# Shaping a minibinder to the sheet face of THEM4

A β-sheet offers a binder little to hold. At this site on the acyl-coenzyme A thioesterase THEM4 from Actinomycetes, arginines and acidic residues lie among small polar and hydrophobic side chains, spread over several strands and their loops. A binder must cover the nonpolar patches while accommodating the charges between them.

Target sequence: MTATLPWAGTEHHCFGCSPDNPSGLRLEFTDDGDTLSAEFELDHHYESYPGVVHGGILAVICDETMGNLIVLRLGVPALTTSMRTRYVGVVRVGQPYRCVARAVTGGELVRASAEILDAHGEIVGTATATYKPQRSAA

Starting 64-residue minibinder: GADMTKDEFKDLVDQAEREGASTGELQAIIRIYLPDSDEYLYYVRLTANMSRAELFEVMRKLAQ

The predicted pose of the binder on its target:
Amino acid sequence: MTATLPWAGTEHHCFGCSPDNPSGLRLEFTDDGDTLSAEFELDHHYESYPGVVHGGILAVICDETMGNLIVLRLGVPALTTSMRTRYVGVVRVGQPYRCVARAVTGGELVRASAEILDAHGEIVGTATATYKPQRSAA
Amino acid sequence: GADMTKDEFKDLVDQAEREGASTGELQAIIRIYLPDSDEYLYYVRLTANMSRAELFEVMRKLAQ
């Protein structure tokens, strides 16, 4: 169930999700009604140490997954205001992973969480974040 | 930041009950309240297959 983002079909160059950014991650998202997820397998262009995906790239994946979930639920853009990541395992070049995001949307400041899971379903990273929706004036 | 106070957590739990929140939303509230990696992983595993009623019971204990 591939999620369709509001900017689909328009020209944009988001590093995380734009199909038109040749340097980007080109993430595609699956929406199951409760969570948003992205599967990814990254090559050497995204490494820090040889064979190890850069922690900053993982932060982008978490931020994109959480942020796009919020956009899909609220129908407006949302700006990241804070994010904390924790890396409890190593993400390897050439191996498959999945990022799963959840959100609480009931306030002026929206909160979200994400986990990165390996092929065995074990958590290798986590993130929590806050977002400011860009709502029209009330 | 992303940190949630116990009072905020209690308010979200009450709101979730009134609004008929899904199990996914309840799991999100728990994950956001407990950002520490060890306790977080324990609760993620504990709650994975819980019913709505069971999730609320965990949340009420955390609110105490």

All structures and binding effects described here are inferred by computation, not observed in experiments. Each candidate carries one substitution and is compared with the reference, the best design up to that point.

## 1. D3S

D3S is predicted to leave binding about the same, and the reference stays. Asp3, in the binder's opening loop, forms a salt bridge with target Arg84, whereas serine finds no steady partner. This ion pair seems to add little, perhaps because water solvates both charges well.

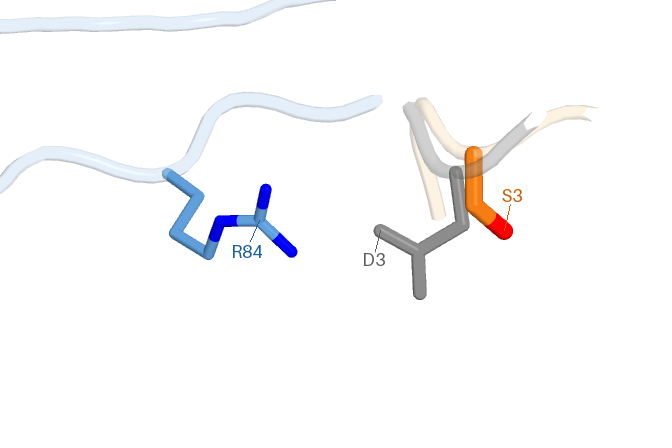
D3S beside target Arg84, with the old side chain in gray, the new one in orange and target residues in blue. Dashes in these pictures mark polar contacts in a single prediction; the text goes by what most predictions agree on, which may be fewer bonds.

## 2. P35E

P35E is predicted to strengthen binding greatly and becomes the reference. Pro35, in the binder loop after helix 2, only grazes target Arg84 and Arg86. Glutamate makes a backbone hydrogen bond with Arg86, and both rests against and hydrogen-bonds to target Thr128. Removing proline's ring frees the backbone and supplies an amide hydrogen, which may help the loop fit the sheet.

Other contacts shift too. Binder Tyr40 gains target Arg86 but loses its hydrogen bond to target Glu115, binder Leu41 moves from target Ile123 to Val88, and binder Arg31 stops leaning on target Arg102.

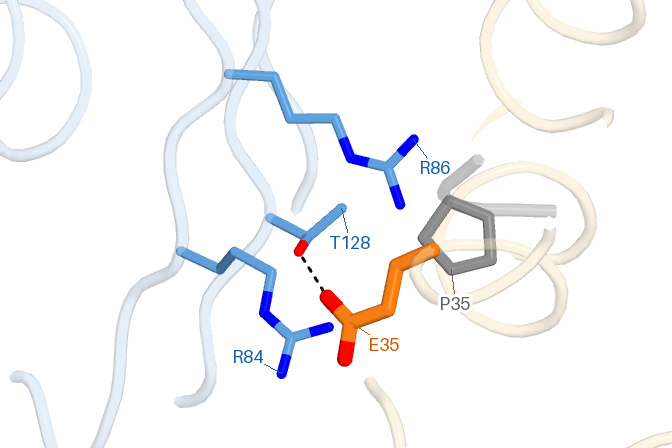
P35E with target Arg84, Arg86 and Thr128.

## 3. A28M

With A28M, the design is far less likely to bind, by the model. Ala28 on binder helix 2 lies against target Arg102, but with methionine the complex has no reliable predicted arrangement. The helix probably sits too close to the sheet here for a long side chain.

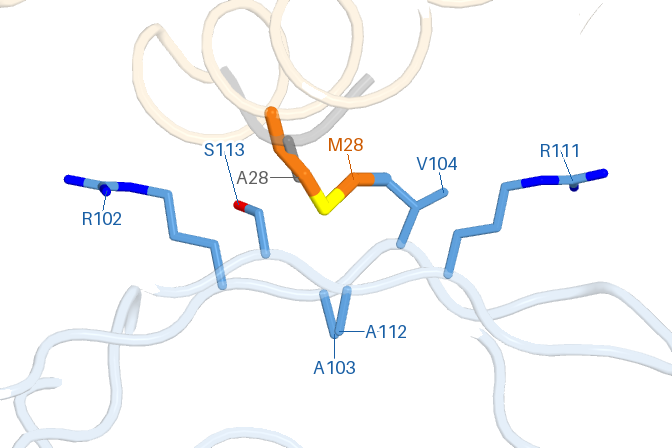
A28M with target Arg102, Ala103, Val104, Arg111, Ala112 and Ser113.

## 4. I32R

I32R is predicted to weaken binding severely. Ile32, a turn further along binder helix 2, nestles against target Arg111 and Ala112. The arginine candidate cannot be placed with confidence, plausibly because it brings a bulky positive group into a close contact beside another arginine.

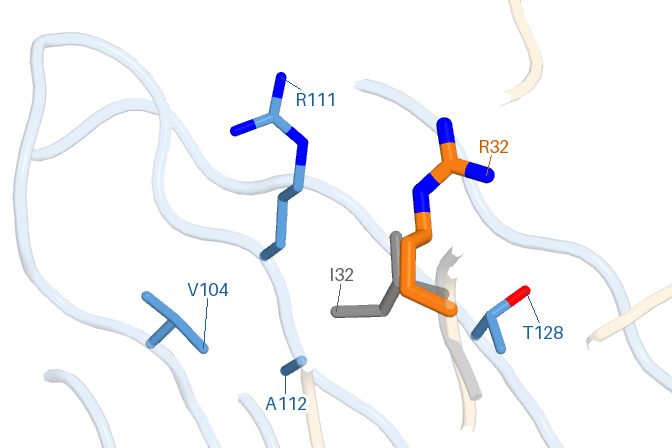
I32R with target Val104, Arg111, Ala112 and Thr128.

## 5. I29M

Predicted binding is essentially unchanged by I29M, so it is not kept. Both side chains reach from binder helix 2 to target Val104, suggesting that either hydrophobic shape can serve. Binder Arg31 gains a contact with target Glu115, while binder Glu8 loses its salt bridge to target Arg111.

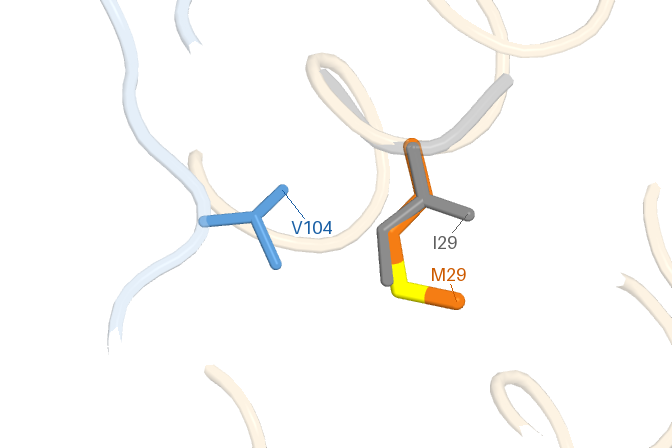
I29M beside target Val104.

## 6. S22E

S22E makes the design much less likely to bind, by the model. Ser22, in the binder loop before helix 2, hydrogen-bonds to target Asp34. With glutamate, no dependable binding geometry emerges. Replacing a small hydrogen-bond donor with a longer acid probably sets two negative charges against each other.

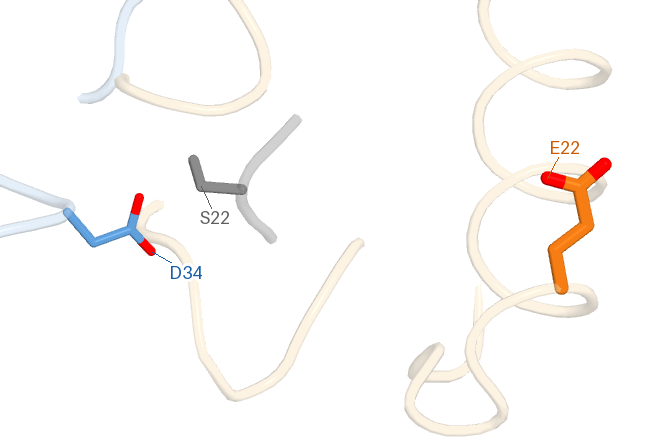
S22E near target Asp34, with the candidate laid onto the earlier design's pose.

## 7. Y40D

Y40D is predicted to weaken binding. Tyr40 on binder helix 3 covers target Arg86 and Thr126, whereas aspartate offers only a salt bridge to Arg86. Binder Asp36 and Val44 pick up target Arg84 and Ile123, respectively, but binder Glu35 loses its backbone hydrogen bond to Arg86. The new ion pair apparently cannot replace that bond and the ring's broad surface.

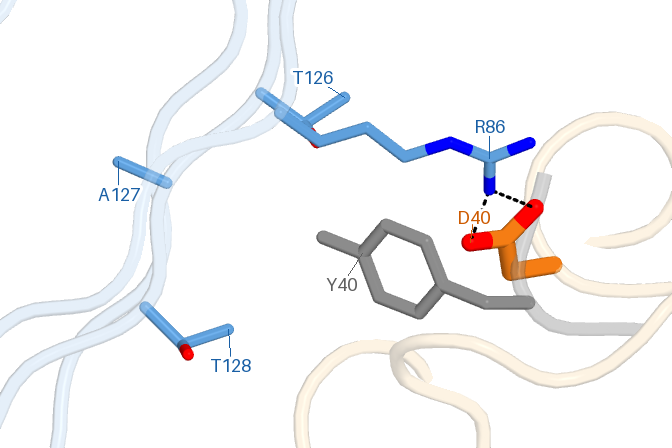
Y40D with target Arg86, Thr126, Ala127 and Thr128.

## 8. I32K

The I32K candidate is less likely to bind, by the model. Lysine keeps isoleucine's contact with target Arg111 and trades target Ala112 for Thr128 and Ala129, while binder Thr23 gains a hydrogen bond to target Asp34. Despite the wider reach, a positive charge again seems a poor replacement for a compact hydrophobic group.

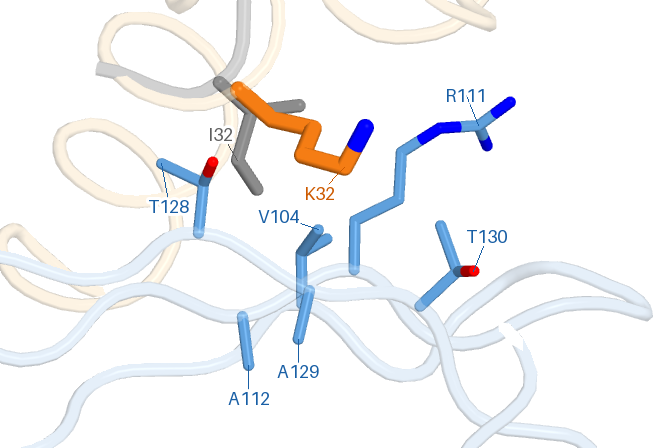
I32K with target Val104, Arg111, Ala112, Thr128, Ala129 and Thr130.

## 9. I29V

Shortening binder residue 29 with I29V is predicted to weaken binding. Valine still touches target Val104, and binder Val44 gains target Ile123, so the contacts alone do not explain the result. Since methionine is tolerated, valine may simply be one carbon too small to fill the space.

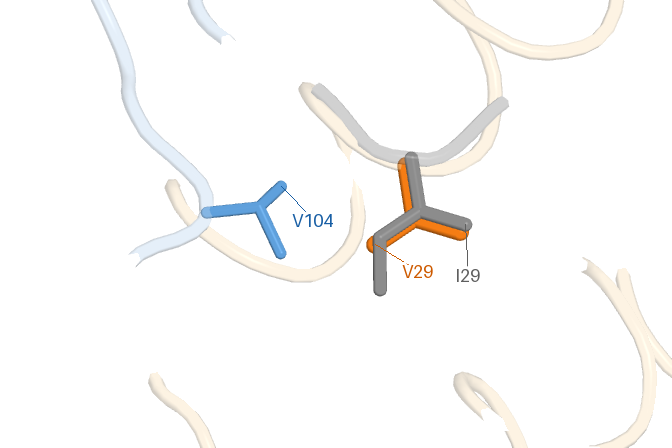
I29V beside target Val104.

## 10. A28Y

A28Y is predicted to weaken binding sharply. Alanine's contact with target Arg102 gives way to a complex that the model cannot settle. Tyrosine and methionine differ in chemistry but are both large, which points to lack of room as the shared problem.

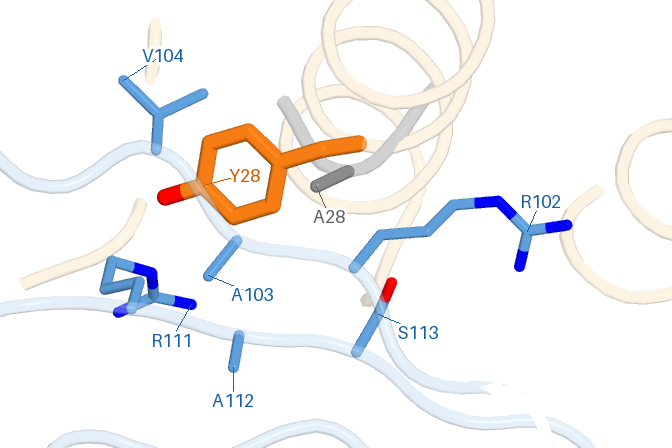
A28Y with target Arg102, Ala103, Val104, Arg111, Ala112 and Ser113.

## 11. G24A

G24A is predicted to strengthen binding, and the reference now carries it alongside P35E. Gly24, near the start of binder helix 2, makes a backbone hydrogen bond to target Asp34. Alanine instead fits against both Asp34 and target Arg102. Binder Ser22 loses its hydrogen bond to Asp34, and binder Val44 gains target Ile123. The methyl group may fill a small gap and steady the helix enough to outweigh the lost bonds.

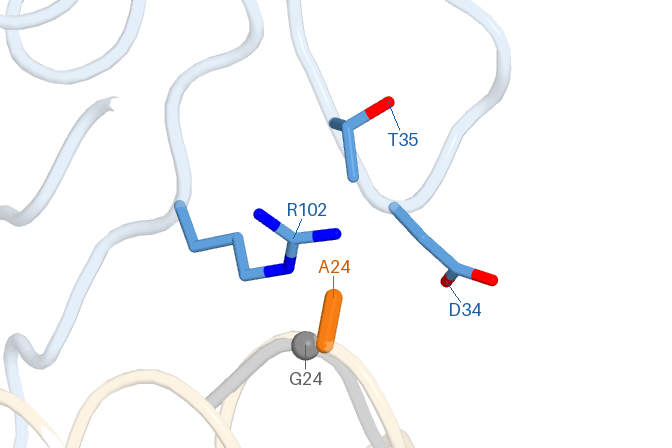
G24A with target Asp34, Thr35 and Arg102.

## 12. L12Y

L12Y leaves the design less likely to bind, by the model. Leu12 on binder helix 1 touches target Val104. Tyrosine keeps this contact and adds a hydrogen bond to target Arg111, but that arginine loses its contact with binder Met4 and its salt bridge with binder Glu8. The new bond seems to displace more valuable interactions.

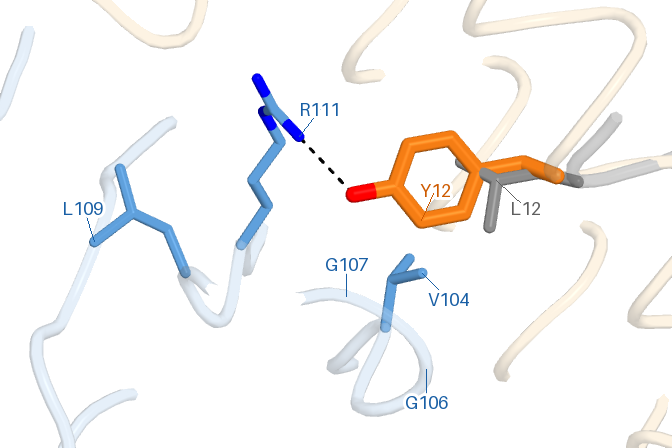
L12Y with target Val104, Gly106, Gly107, Leu109 and Arg111.

## 13. A2I

For A2I, the prediction is weaker binding. Ala2, at the binder's N-terminus, lightly brushes target Ser82, Arg111 and Thr130, while isoleucine settles against Ser82. The contacts give no clear reason for the decline, though a hydrophobic group may gain little in such polar surroundings.

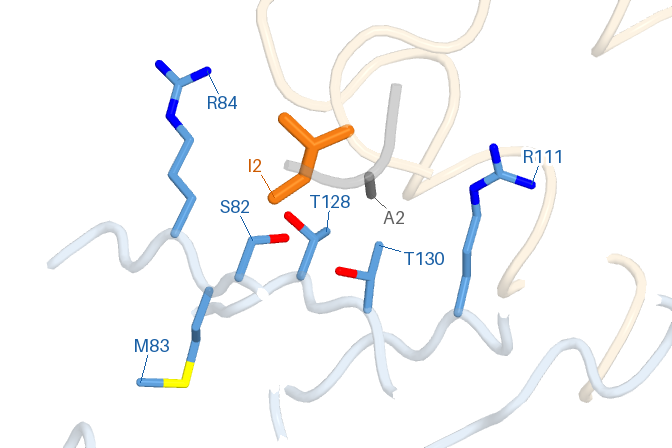
A2I with target Ser82, Met83, Arg84, Arg111, Thr128 and Thr130.

## 14. R31A

The R31A candidate is more likely to bind, by the model, and becomes the reference. Arg31 on binder helix 2 forms a salt bridge with target Glu115 but also lies near the positive target Arg102. Alanine gives up both relationships and just skims target Ser113 and Thr128.

Binder Glu35 gains a backbone hydrogen bond with target Arg84, binder Tyr40 hydrogen-bonds to target Thr126, and binder Val44 moves from target Ile123 to Glu115. Relief from repulsion and crowding probably lets these neighbors seat better.

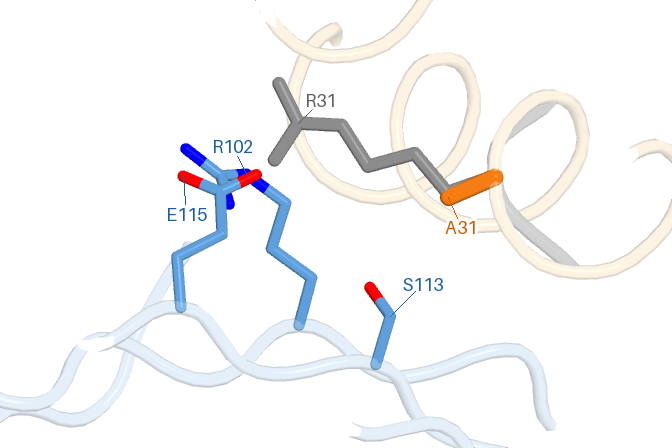
R31A with target Arg102, Ser113 and Glu115.

## 15. L12Y

On the reference that includes R31A, L12Y is again predicted to weaken binding. Tyrosine retains leucine's contact with target Val104 and hydrogen-bonds to target Arg111. Binder Glu8 once more loses its salt bridge to Arg111, and this time binder Asp3 loses a backbone hydrogen bond to it. The repetition suggests that tyrosine competes with the arginine's existing partners.

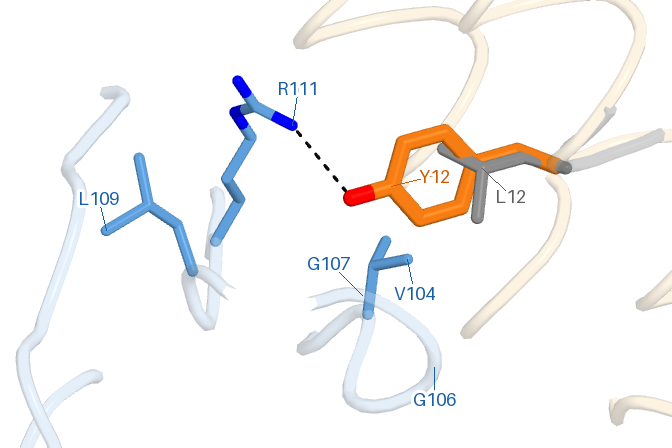
L12Y with target Val104, Gly106, Gly107, Leu109 and Arg111.

## 16. I32A

By the model, I32A makes binding less likely. Binder Ile32 now spans target Val104, Arg111 and Ala112, while alanine reaches only Arg111. Binder Ala28 gains target Ala103 and Val104, and binder Tyr40 gains target Thr128. However, binder Leu12 leaves Val104, and the hydrogen bonds from binder Asp3 to Arg111 and from Tyr40 to target Thr126 disappear. This position seems to need hydrophobic bulk as well as neutrality.

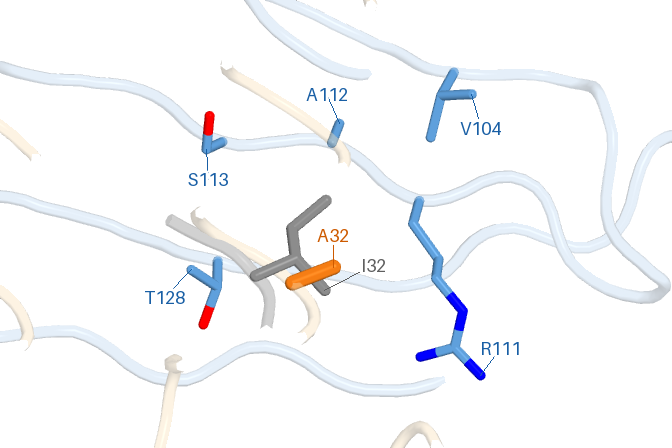
I32A with target Val104, Arg111, Ala112, Ser113 and Thr128.

## 17. E8R

Reversing a charge with E8R is predicted to weaken binding. Glu8 on binder helix 1 pairs with target Arg111, but arginine holds no lasting contact. Binder Asp3 and Met4 also lose Arg111, and binder Leu12 loses target Val104. The salt bridge appears to anchor this end of the binder.

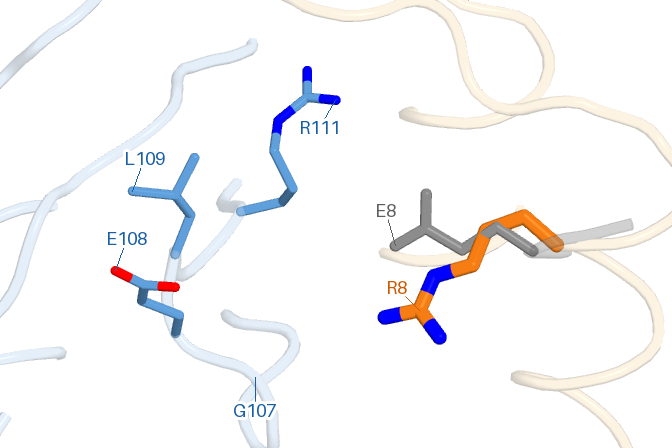
E8R with target Gly107, Glu108, Leu109 and Arg111.

## 18. E25T

E25T makes the design about as likely to bind as before, by the model, and the reference stands. Glu25 on binder helix 2 lies along target Val104, while threonine only grazes it and target Ala103. That contact appears to contribute little.

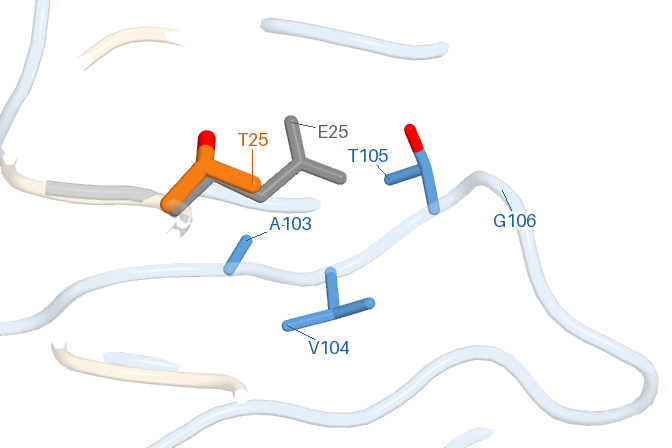
E25T with target Ala103, Val104, Thr105 and Gly106.

## 19. E8Q

E8Q is predicted to weaken binding. Glutamine resembles glutamate in size, yet loses the salt bridge to target Arg111 and gains no steady replacement. Binder Met4 also leaves Arg111, while binder Glu35 and Tyr40 lose hydrogen bonds to target Arg84 and Thr126, respectively. Together with E8R, this suggests that the negative charge itself matters.

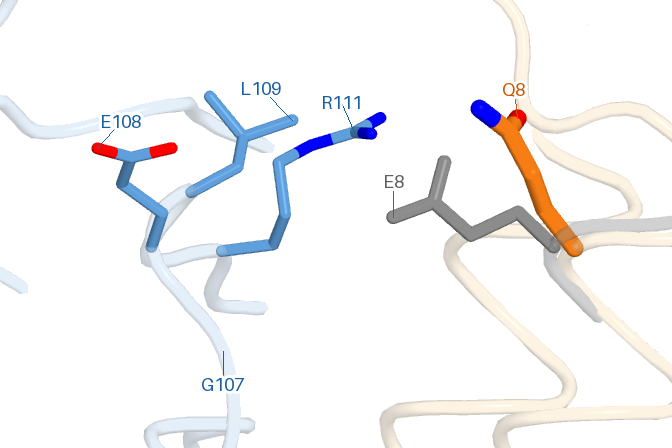
E8Q with target Gly107, Glu108, Leu109 and Arg111.

## The resulting design

The best design is candidate 14, which combines P35E, G24A and R31A. By the model, it is far more likely to bind than the starting design, and its interface is predicted with confidence.

Final sequence: GADMTKDEFKDLVDQAEREGASTAELQAIIAIYLEDSDEYLYYVRLTANMSRAELFEVMRKLAQ

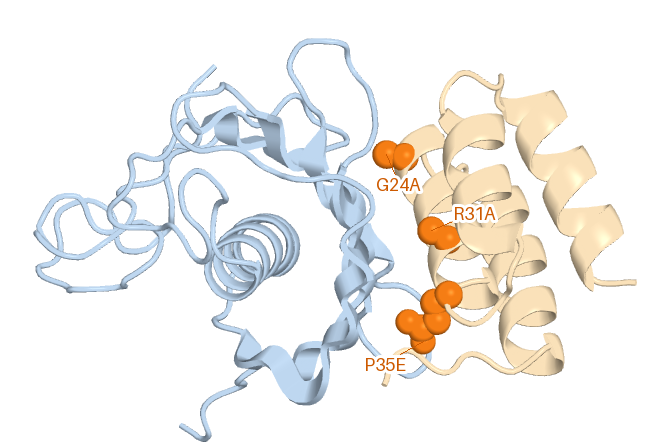
The whole final complex, with the target in pale blue, the binder in pale orange and side chains that differ from the start as orange spheres.

## What this target wants from a binder

The predictions favor a hydrophobic core in which binder Leu12, Ile29 and Ile32 gather around target Val104, with Ile32 extending to target Arg111 and Ala112. Position 29 accepts methionine but fares worse with valine, and position 32 prefers isoleucine to alanine or a positive residue. Beside this core, they favor an acid at binder position 8 to hold Arg111, with no tyrosine at position 12 to compete for it.

Where helix 2 passes target Arg102, they favor alanine at binder positions 24, 28 and 31. Bulk at 28, arginine at 31 and glutamate at 22, near target Asp34, are best avoided. Across the sheet, they favor glutamate over proline at binder position 35, where the loop hydrogen-bonds with target Arg84, Arg86 and Thr128, and tyrosine over aspartate at 40 to cover target Arg86 and Thr126. Binder positions 3 and 25 appear more forgiving. Overall, the predictions reward a close fit and selected charge pairs, and an extra salt bridge or hydrogen bond is no gain if it unsettles its neighbors.